The target is an invasion associated locus B family protein from Paracoccus.

Target sequence: MIRFDSAALGLAGLLLAVTGAQAQEPATCDPATDRCSGLVRLVAEGDQTFATVSLQVGKSRADAVLFVIAPLGIAARPGVRIVANPGAVEIPLPLDVCFPDGCRASADLSAEQLAQVTGAQTLSVQFIPFSSTETVSGELAVADLIAPLRQAGVNLP

Starting minibinder: SKYKHMSEEEEKMFMSFIGSMVMFVRLGAISEDQAYEIIEDYAKQFPKLAEEYRKVWEEDFEEKLNS

The two are predicted to dock like this:
Amino acid sequence: MIRFDSAALGLAGLLLAVTGAQAQEPATCDPATDRCSGLVRLVAEGDQTFATVSLQVGKSRADAVLFVIAPLGIAARPGVRIVANPGAVEIPLPLDVCFPDGCRASADLSAEQLAQVTGAQTLSVQFIPFSSTETVSGELAVADLIAPLRQAGVNLP
Amino acid sequence: SKYKHMSEEEEKMFMSFIGSMVMFVRLGAISEDQAYEIIEDYAKQFPKLAEEYRKVWEEDFEEKLNS
């Protein structure tokens, strides 16, 4: 079943949602830093990557960074936005750097934001294609992002 | 490779960019005409791409869009 969640529409515009499969990855941990990353790849029609979402956390520390690799060709100034649901918790991710396969955006998460993310059911990944007035989005199940981290021994809220 | 004058990294980046434009057209965020215009603006950074390979990348875009 394809879930099609439109955010509650104000007068600001439409949300154009990706309908596709997600690919869950095993967590990776760096023994030198004791930090692990969970990762979900959101796939659009035609096996096109819509976005890659990663949560990096220390196994014994509460610090966390949320990363998104967005496609080339998005509007840079708005960056990426993550919306955690239920609760509509918004986390802006400004762009850091672009590589041939996409642009990285990131945000350091407060302890409160980490709890809001790990306690949510879904994350909506949102950005604006260059020259467009439309926001596009893709949705992931939070469990797909955090279950591999818990299996790797990360203590999450 | 269709893009013999481009480095491997340049070709990878350009194909990634075309894939993004196709995705945005399918989502209804931009029109096909907007996608062509945006790709053309990108291609201007590589004179041979803009002049010698115009037909090639237009075919790549259309093939991806219709697949």

Nothing here was measured: all structures and outcomes are computed predictions.

## Mutant 1

Problem: In the binder's first helix, M13 rests on target P100, while R26 contacts target E45 and hydrogen-bonds to its backbone. What do M13W and R26K do?

Solution: The pair is predicted to boost binding and becomes the parent sequence, the base for further edits. W13 spans target L72, C98, F99 and P100, while K26 only grazes E45. The broad ring probably helps, though neither edit is tested alone.

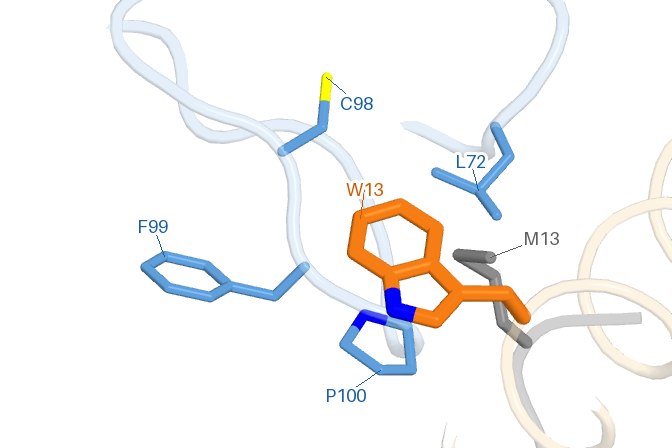
M13W, old side chain gray and new orange, with target L72, C98, F99 and P100 in blue. Only one of the repeated predictions is pictured each time, with dashes for its possible hydrogen bonds; a bond that most other predictions lack is treated as absent in the text.

## Mutant 2

Problem: Binder K12 and W13 share target P100, F24 lies against target P71, G73, I74, F127 and P129, and L27 meets target V18, F50 and V136. How do K12Q, W13I, F24L and L27N fare?

Solution: They rank far worse, with no reliable placement on the target. Losing two rings and a leucine plausibly removes too much hydrophobic contact.

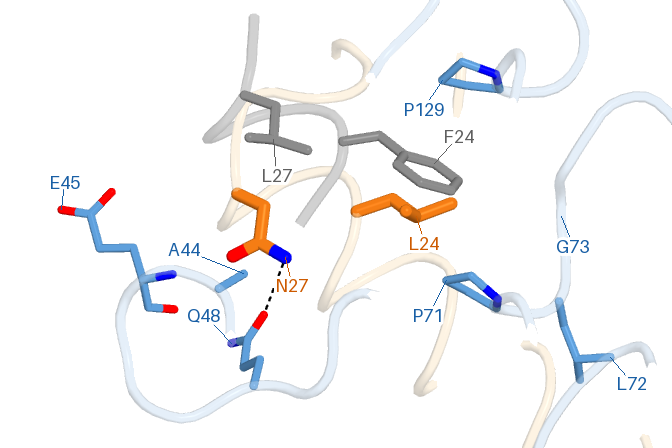
F24L and L27N with target P71, L72, G73 and P129.

## Mutant 3

Problem: In the second helix, binder I38 touches target F130. Does I38V matter?

Solution: The ranking hardly moves, and the parent sequence stays. Valine still reaches F130, so the extra carbon seems dispensable.

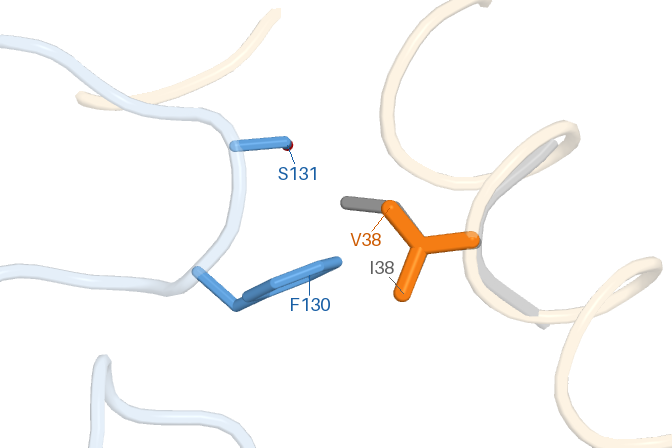
I38V beside target F130 and S131.

## Mutant 4

Problem: Binder E9 brushes target P100, and L27 sits among target V18, F50 and V136. What follows from E9V and L27K?

Solution: Predicted binding is greatly diminished. V9 makes no lasting contact, and K27 misses V18. Binder K12 gains a salt bridge to target D101, but binder F24 loses target I74 and F127, and binder I30 loses target S132. A charge in the hydrophobic patch is the likely cause.

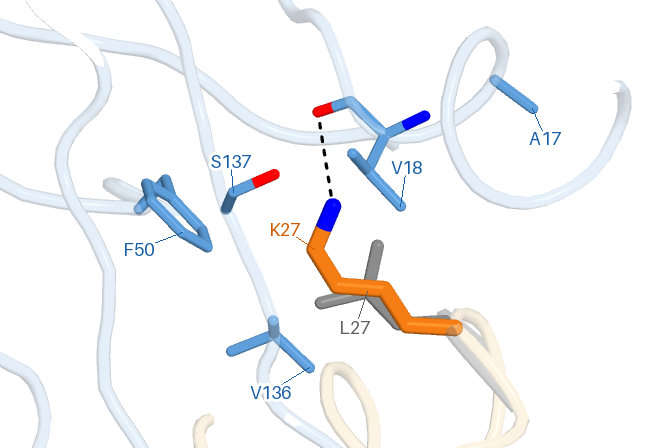
L27K with target V18, F50 and V136.

## Mutant 5

Problem: Binder K26 lies at the edge of target E45. What about K26E?

Solution: This mutant ranks worse. Two negative side chains now sit close together and probably repel each other.

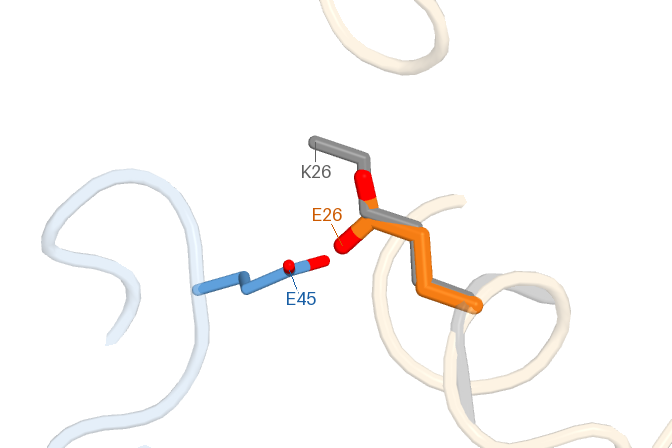
K26E next to target E45.

## Mutant 6

Problem: Binder L27 faces the hydrophobic trio of target V18, F50 and V136. What does L27D do alone?

Solution: It is predicted to diminish binding sharply, leaving the binder's position uncertain. Aspartate is short and costly to strip of water, which suggests this patch needs a nonpolar partner.

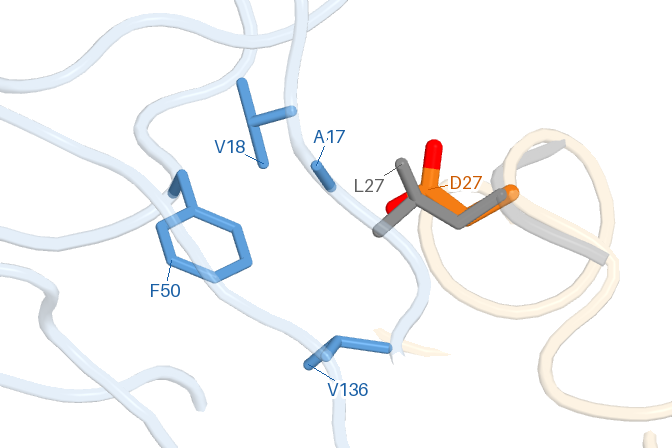
L27D overlaid on the parent's pose, with target V18, F50 and V136.

## Mutant 7

Problem: Binder G19 skims target Q48, M23 contacts target A44, Q48, F50 and P71, and F24 and L27 cover the neighboring hydrophobic surface. How do G19E, M23L, F24L and L27N rank?

Solution: Far worse, and no dependable complex emerges. A polar residue at 27 is again suspect, but the four effects cannot be separated.

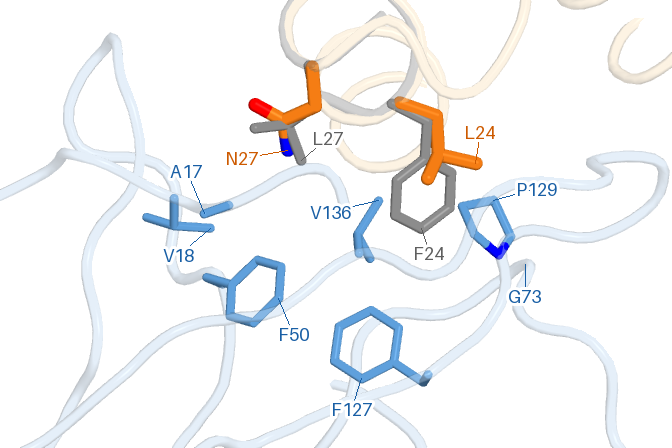
F24L and L27N overlaid on the parent's pose, with target V18, F50, F127 and P129.

## Mutant 8

Problem: Binder M21 leans on target G73, and K26 just reaches target E45. What comes of M21T and K26Y?

Solution: Together they are predicted to diminish binding. Neither new residue keeps a stable contact, and binder I30 and I38 lose target S132 and F130, respectively. Threonine may be too short to reach G73.

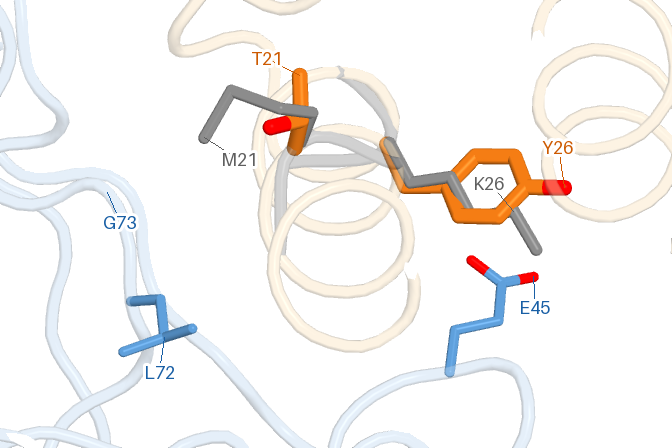
M21T and K26Y with target E45, L72 and G73.

## Mutant 9

Problem: In the loop after the first helix, binder I30 touches target S132. What is the effect of I30L?

Solution: It ranks better and joins the parent sequence. Leucine keeps the S132 contact, while binder Q34 loses a hydrogen bond to the backbone of target S131. These contacts do not explain the gain.

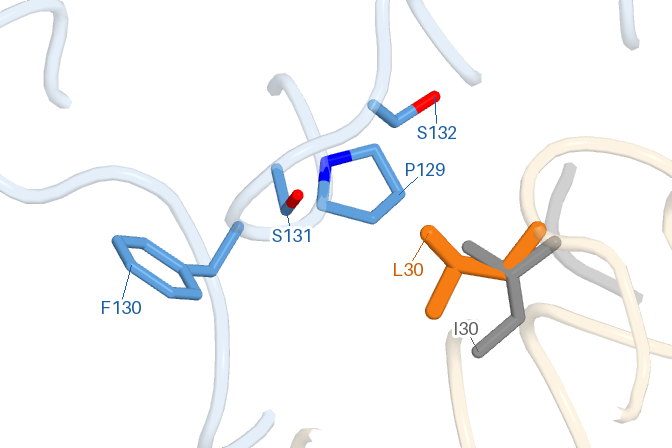
I30L with target P129, F130, S131 and S132.

## Mutant 10

Problem: Binder S20 hydrogen-bonds to the backbone of target L72, M23 lies against target F50 and its neighbors, G28 grazes target L16 and E134, and I38 meets target F130. How do S20M, M23F, G28I and I38L fare?

Solution: The mutant ranks far worse and cannot be placed with confidence. Three larger side chains may crowd the interface, and methionine cannot replace serine's hydroxyl.

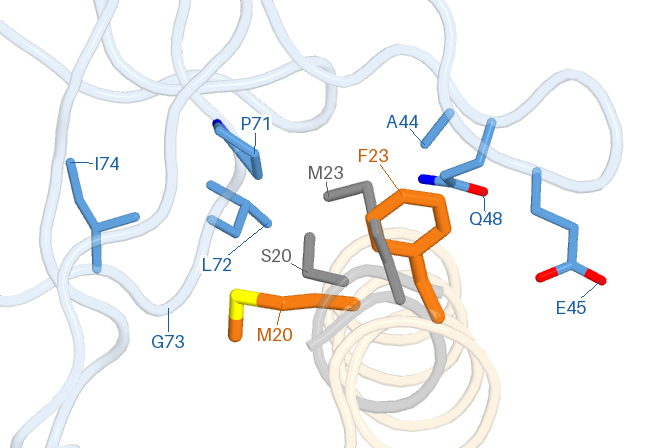
S20M and M23F overlaid on the parent's pose, with target A44, Q48, P71 and L72.

## Mutant 11

Problem: Binder F24 covers target P71, I74, F127 and P129. Binder A29 also touches P129, and its backbone hydrogen-bonds to target S132. What do F24A and A29T do?

Solution: They are predicted to diminish binding severely, with no trustworthy pose. Removing the ring probably leaves a cavity, and branched threonine may strain the loop.

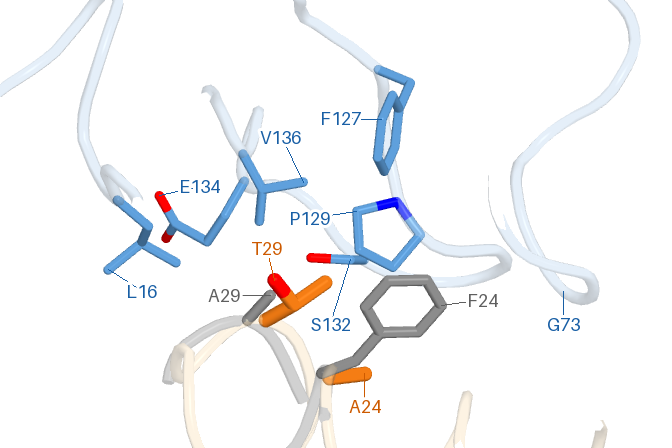
F24A and A29T overlaid on the parent's pose, with target F127, P129 and S132.

## Mutant 12

Problem: Binder K12 rests on target P100, and S20 bonds to the backbone of target L72. What happens with K12P and S20I?

Solution: The pair ranks far worse. P12 makes no lasting contact, I20 trades the hydrogen bond for target P71, and binder W13 loses target L72, C98 and F99. New polar links, from binder K26 to target E45 and binder Q34 to target S131, do not compensate. Proline may distort the helix, or isoleucine may shift it.

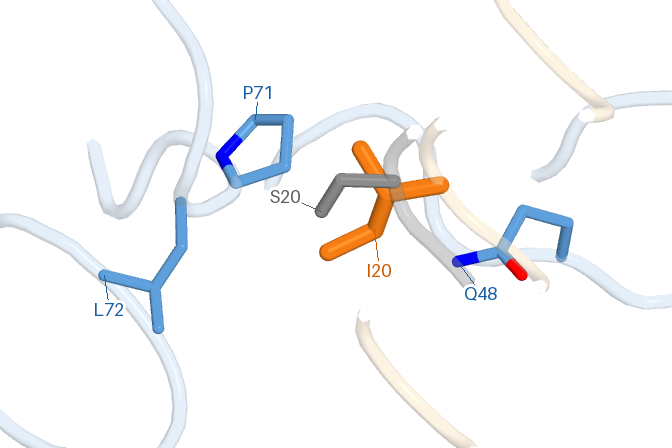
S20I with target Q48, P71 and L72.

## Mutant 13

Problem: Binder F17 touches target L72 and G73, and I38 touches target F130. E51 and Y53, in the binder's third helix, make no regular target contact. How do F17N, I38Y, E51D and Y53E rank?

Solution: Better, and all four enter the parent sequence. N17 keeps only L72, which binder S16 now touches too, while Y38 reaches both G73 and F130. D51 and E53 remain off the interface. Tyrosine may fill space that F17 vacates, though this mutant alone cannot assign credit.

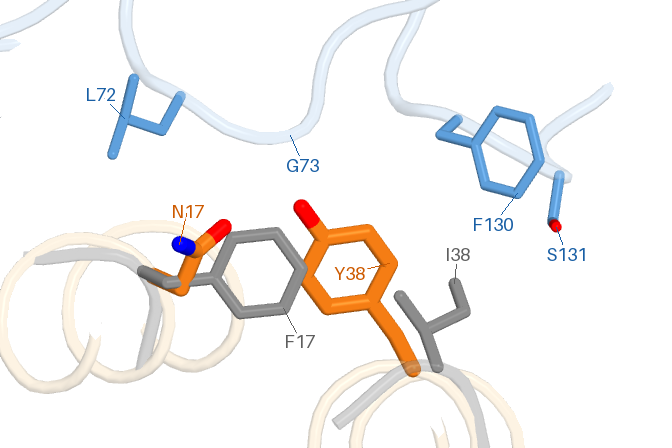
F17N and I38Y with target L72, G73 and F130.

## Mutant 14

Problem: Binder M23 nestles against target A44, Q48, F50 and P71, while Q34 brushes target S131. What results from M23Q and Q34F?

Solution: Predicted binding is much diminished, and the pose becomes uncertain. A polar amide probably suits this largely hydrophobic site poorly, although F34 may share the blame.

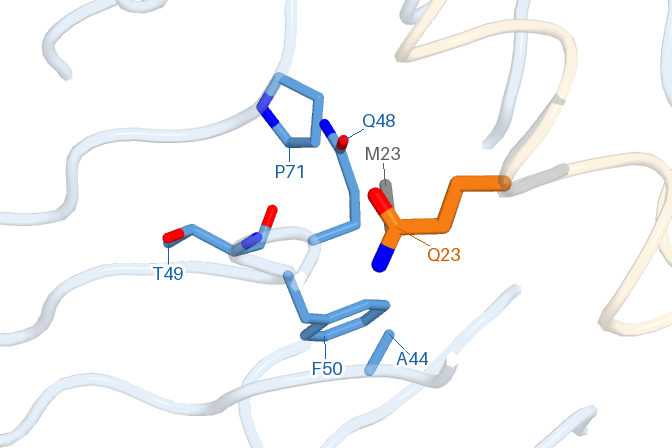
M23Q overlaid on the parent's pose, with target A44, Q48, F50 and P71.

## Mutant 15

Problem: Binder E9 skims target P100, F24 and A29 share target P129, and L27 meets target V18, F50 and V136. How do E9F, F24Y, L27R and A29S fare?

Solution: They rank far worse, without a credible docking position. Arginine again puts charge at 27, and tyrosine's hydroxyl may be hard to bury at 24.

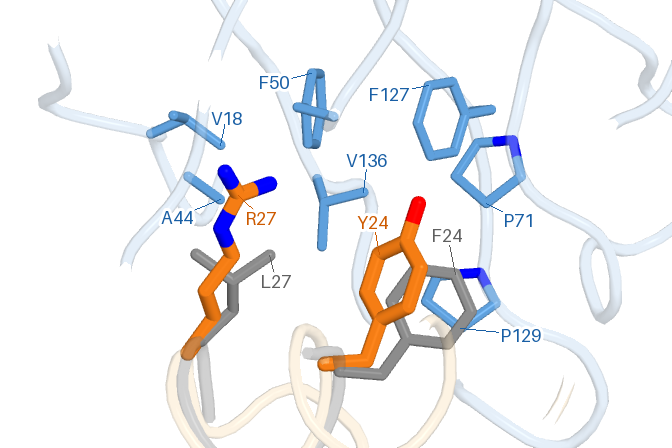
F24Y and L27R overlaid on the parent's pose, with target V18, F50, F127 and V136.

## Mutant 16

Problem: Binder Y38 spans target G73 and F130. What does Y38I do?

Solution: This reversal is predicted to diminish binding, so Y38 stays. Isoleucine keeps F130 but misses G73, and binder N17 loses target L72. Tyrosine's longer reach appears to matter in this background.

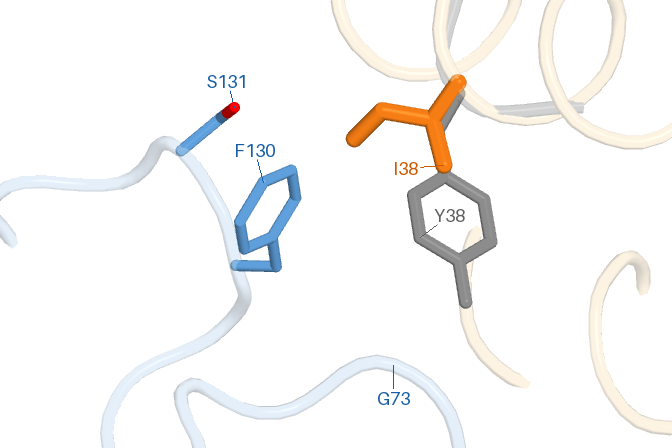
Y38I with target G73, F130 and S131.

## What the predictions favor

Mutant 13 is the best design, ranking far better than the start. It carries M13W, F17N, R26K, I30L, I38Y, E51D and Y53E.

Final sequence: SKYKHMSEEEEKWFMSNIGSMVMFVKLGALSEDQAYEYIEDYAKQFPKLADEERKVWEEDFEEKLNS

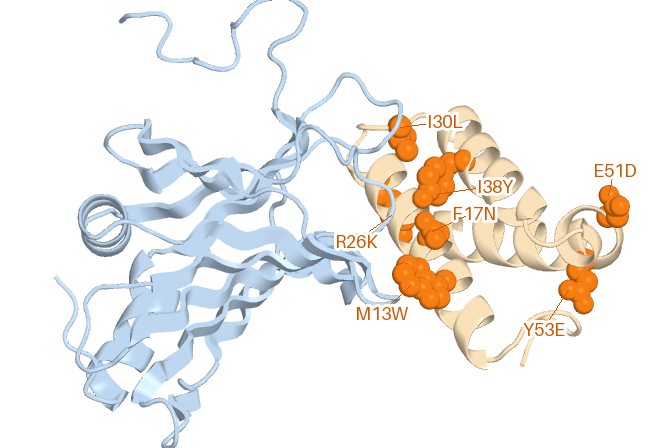
The final complex, target pale blue and binder pale orange, with side chains that differ from the start as orange spheres.

The predictions favor a hydrophobic face on the binder's first helix: W13 across target L72 and C98 to P100, M23 against target F50 and P71, F24 over target I74, F127 and P129, and L27 among target V18, F50 and V136. Small binder residues supply hydrogen bonds, S20 to the backbone of target L72 and A29, through its own backbone, to target S132. Leucine is preferred to isoleucine at binder position 30, and tyrosine at 38 bridges target G73 and F130.

Single edits argue against acidic residues at binder positions 26 and 27. Combined edits suggest, less firmly, avoiding other polar residues at 27, a polar residue at 23, any replacement of F24, bulk at 20 and proline within the first helix.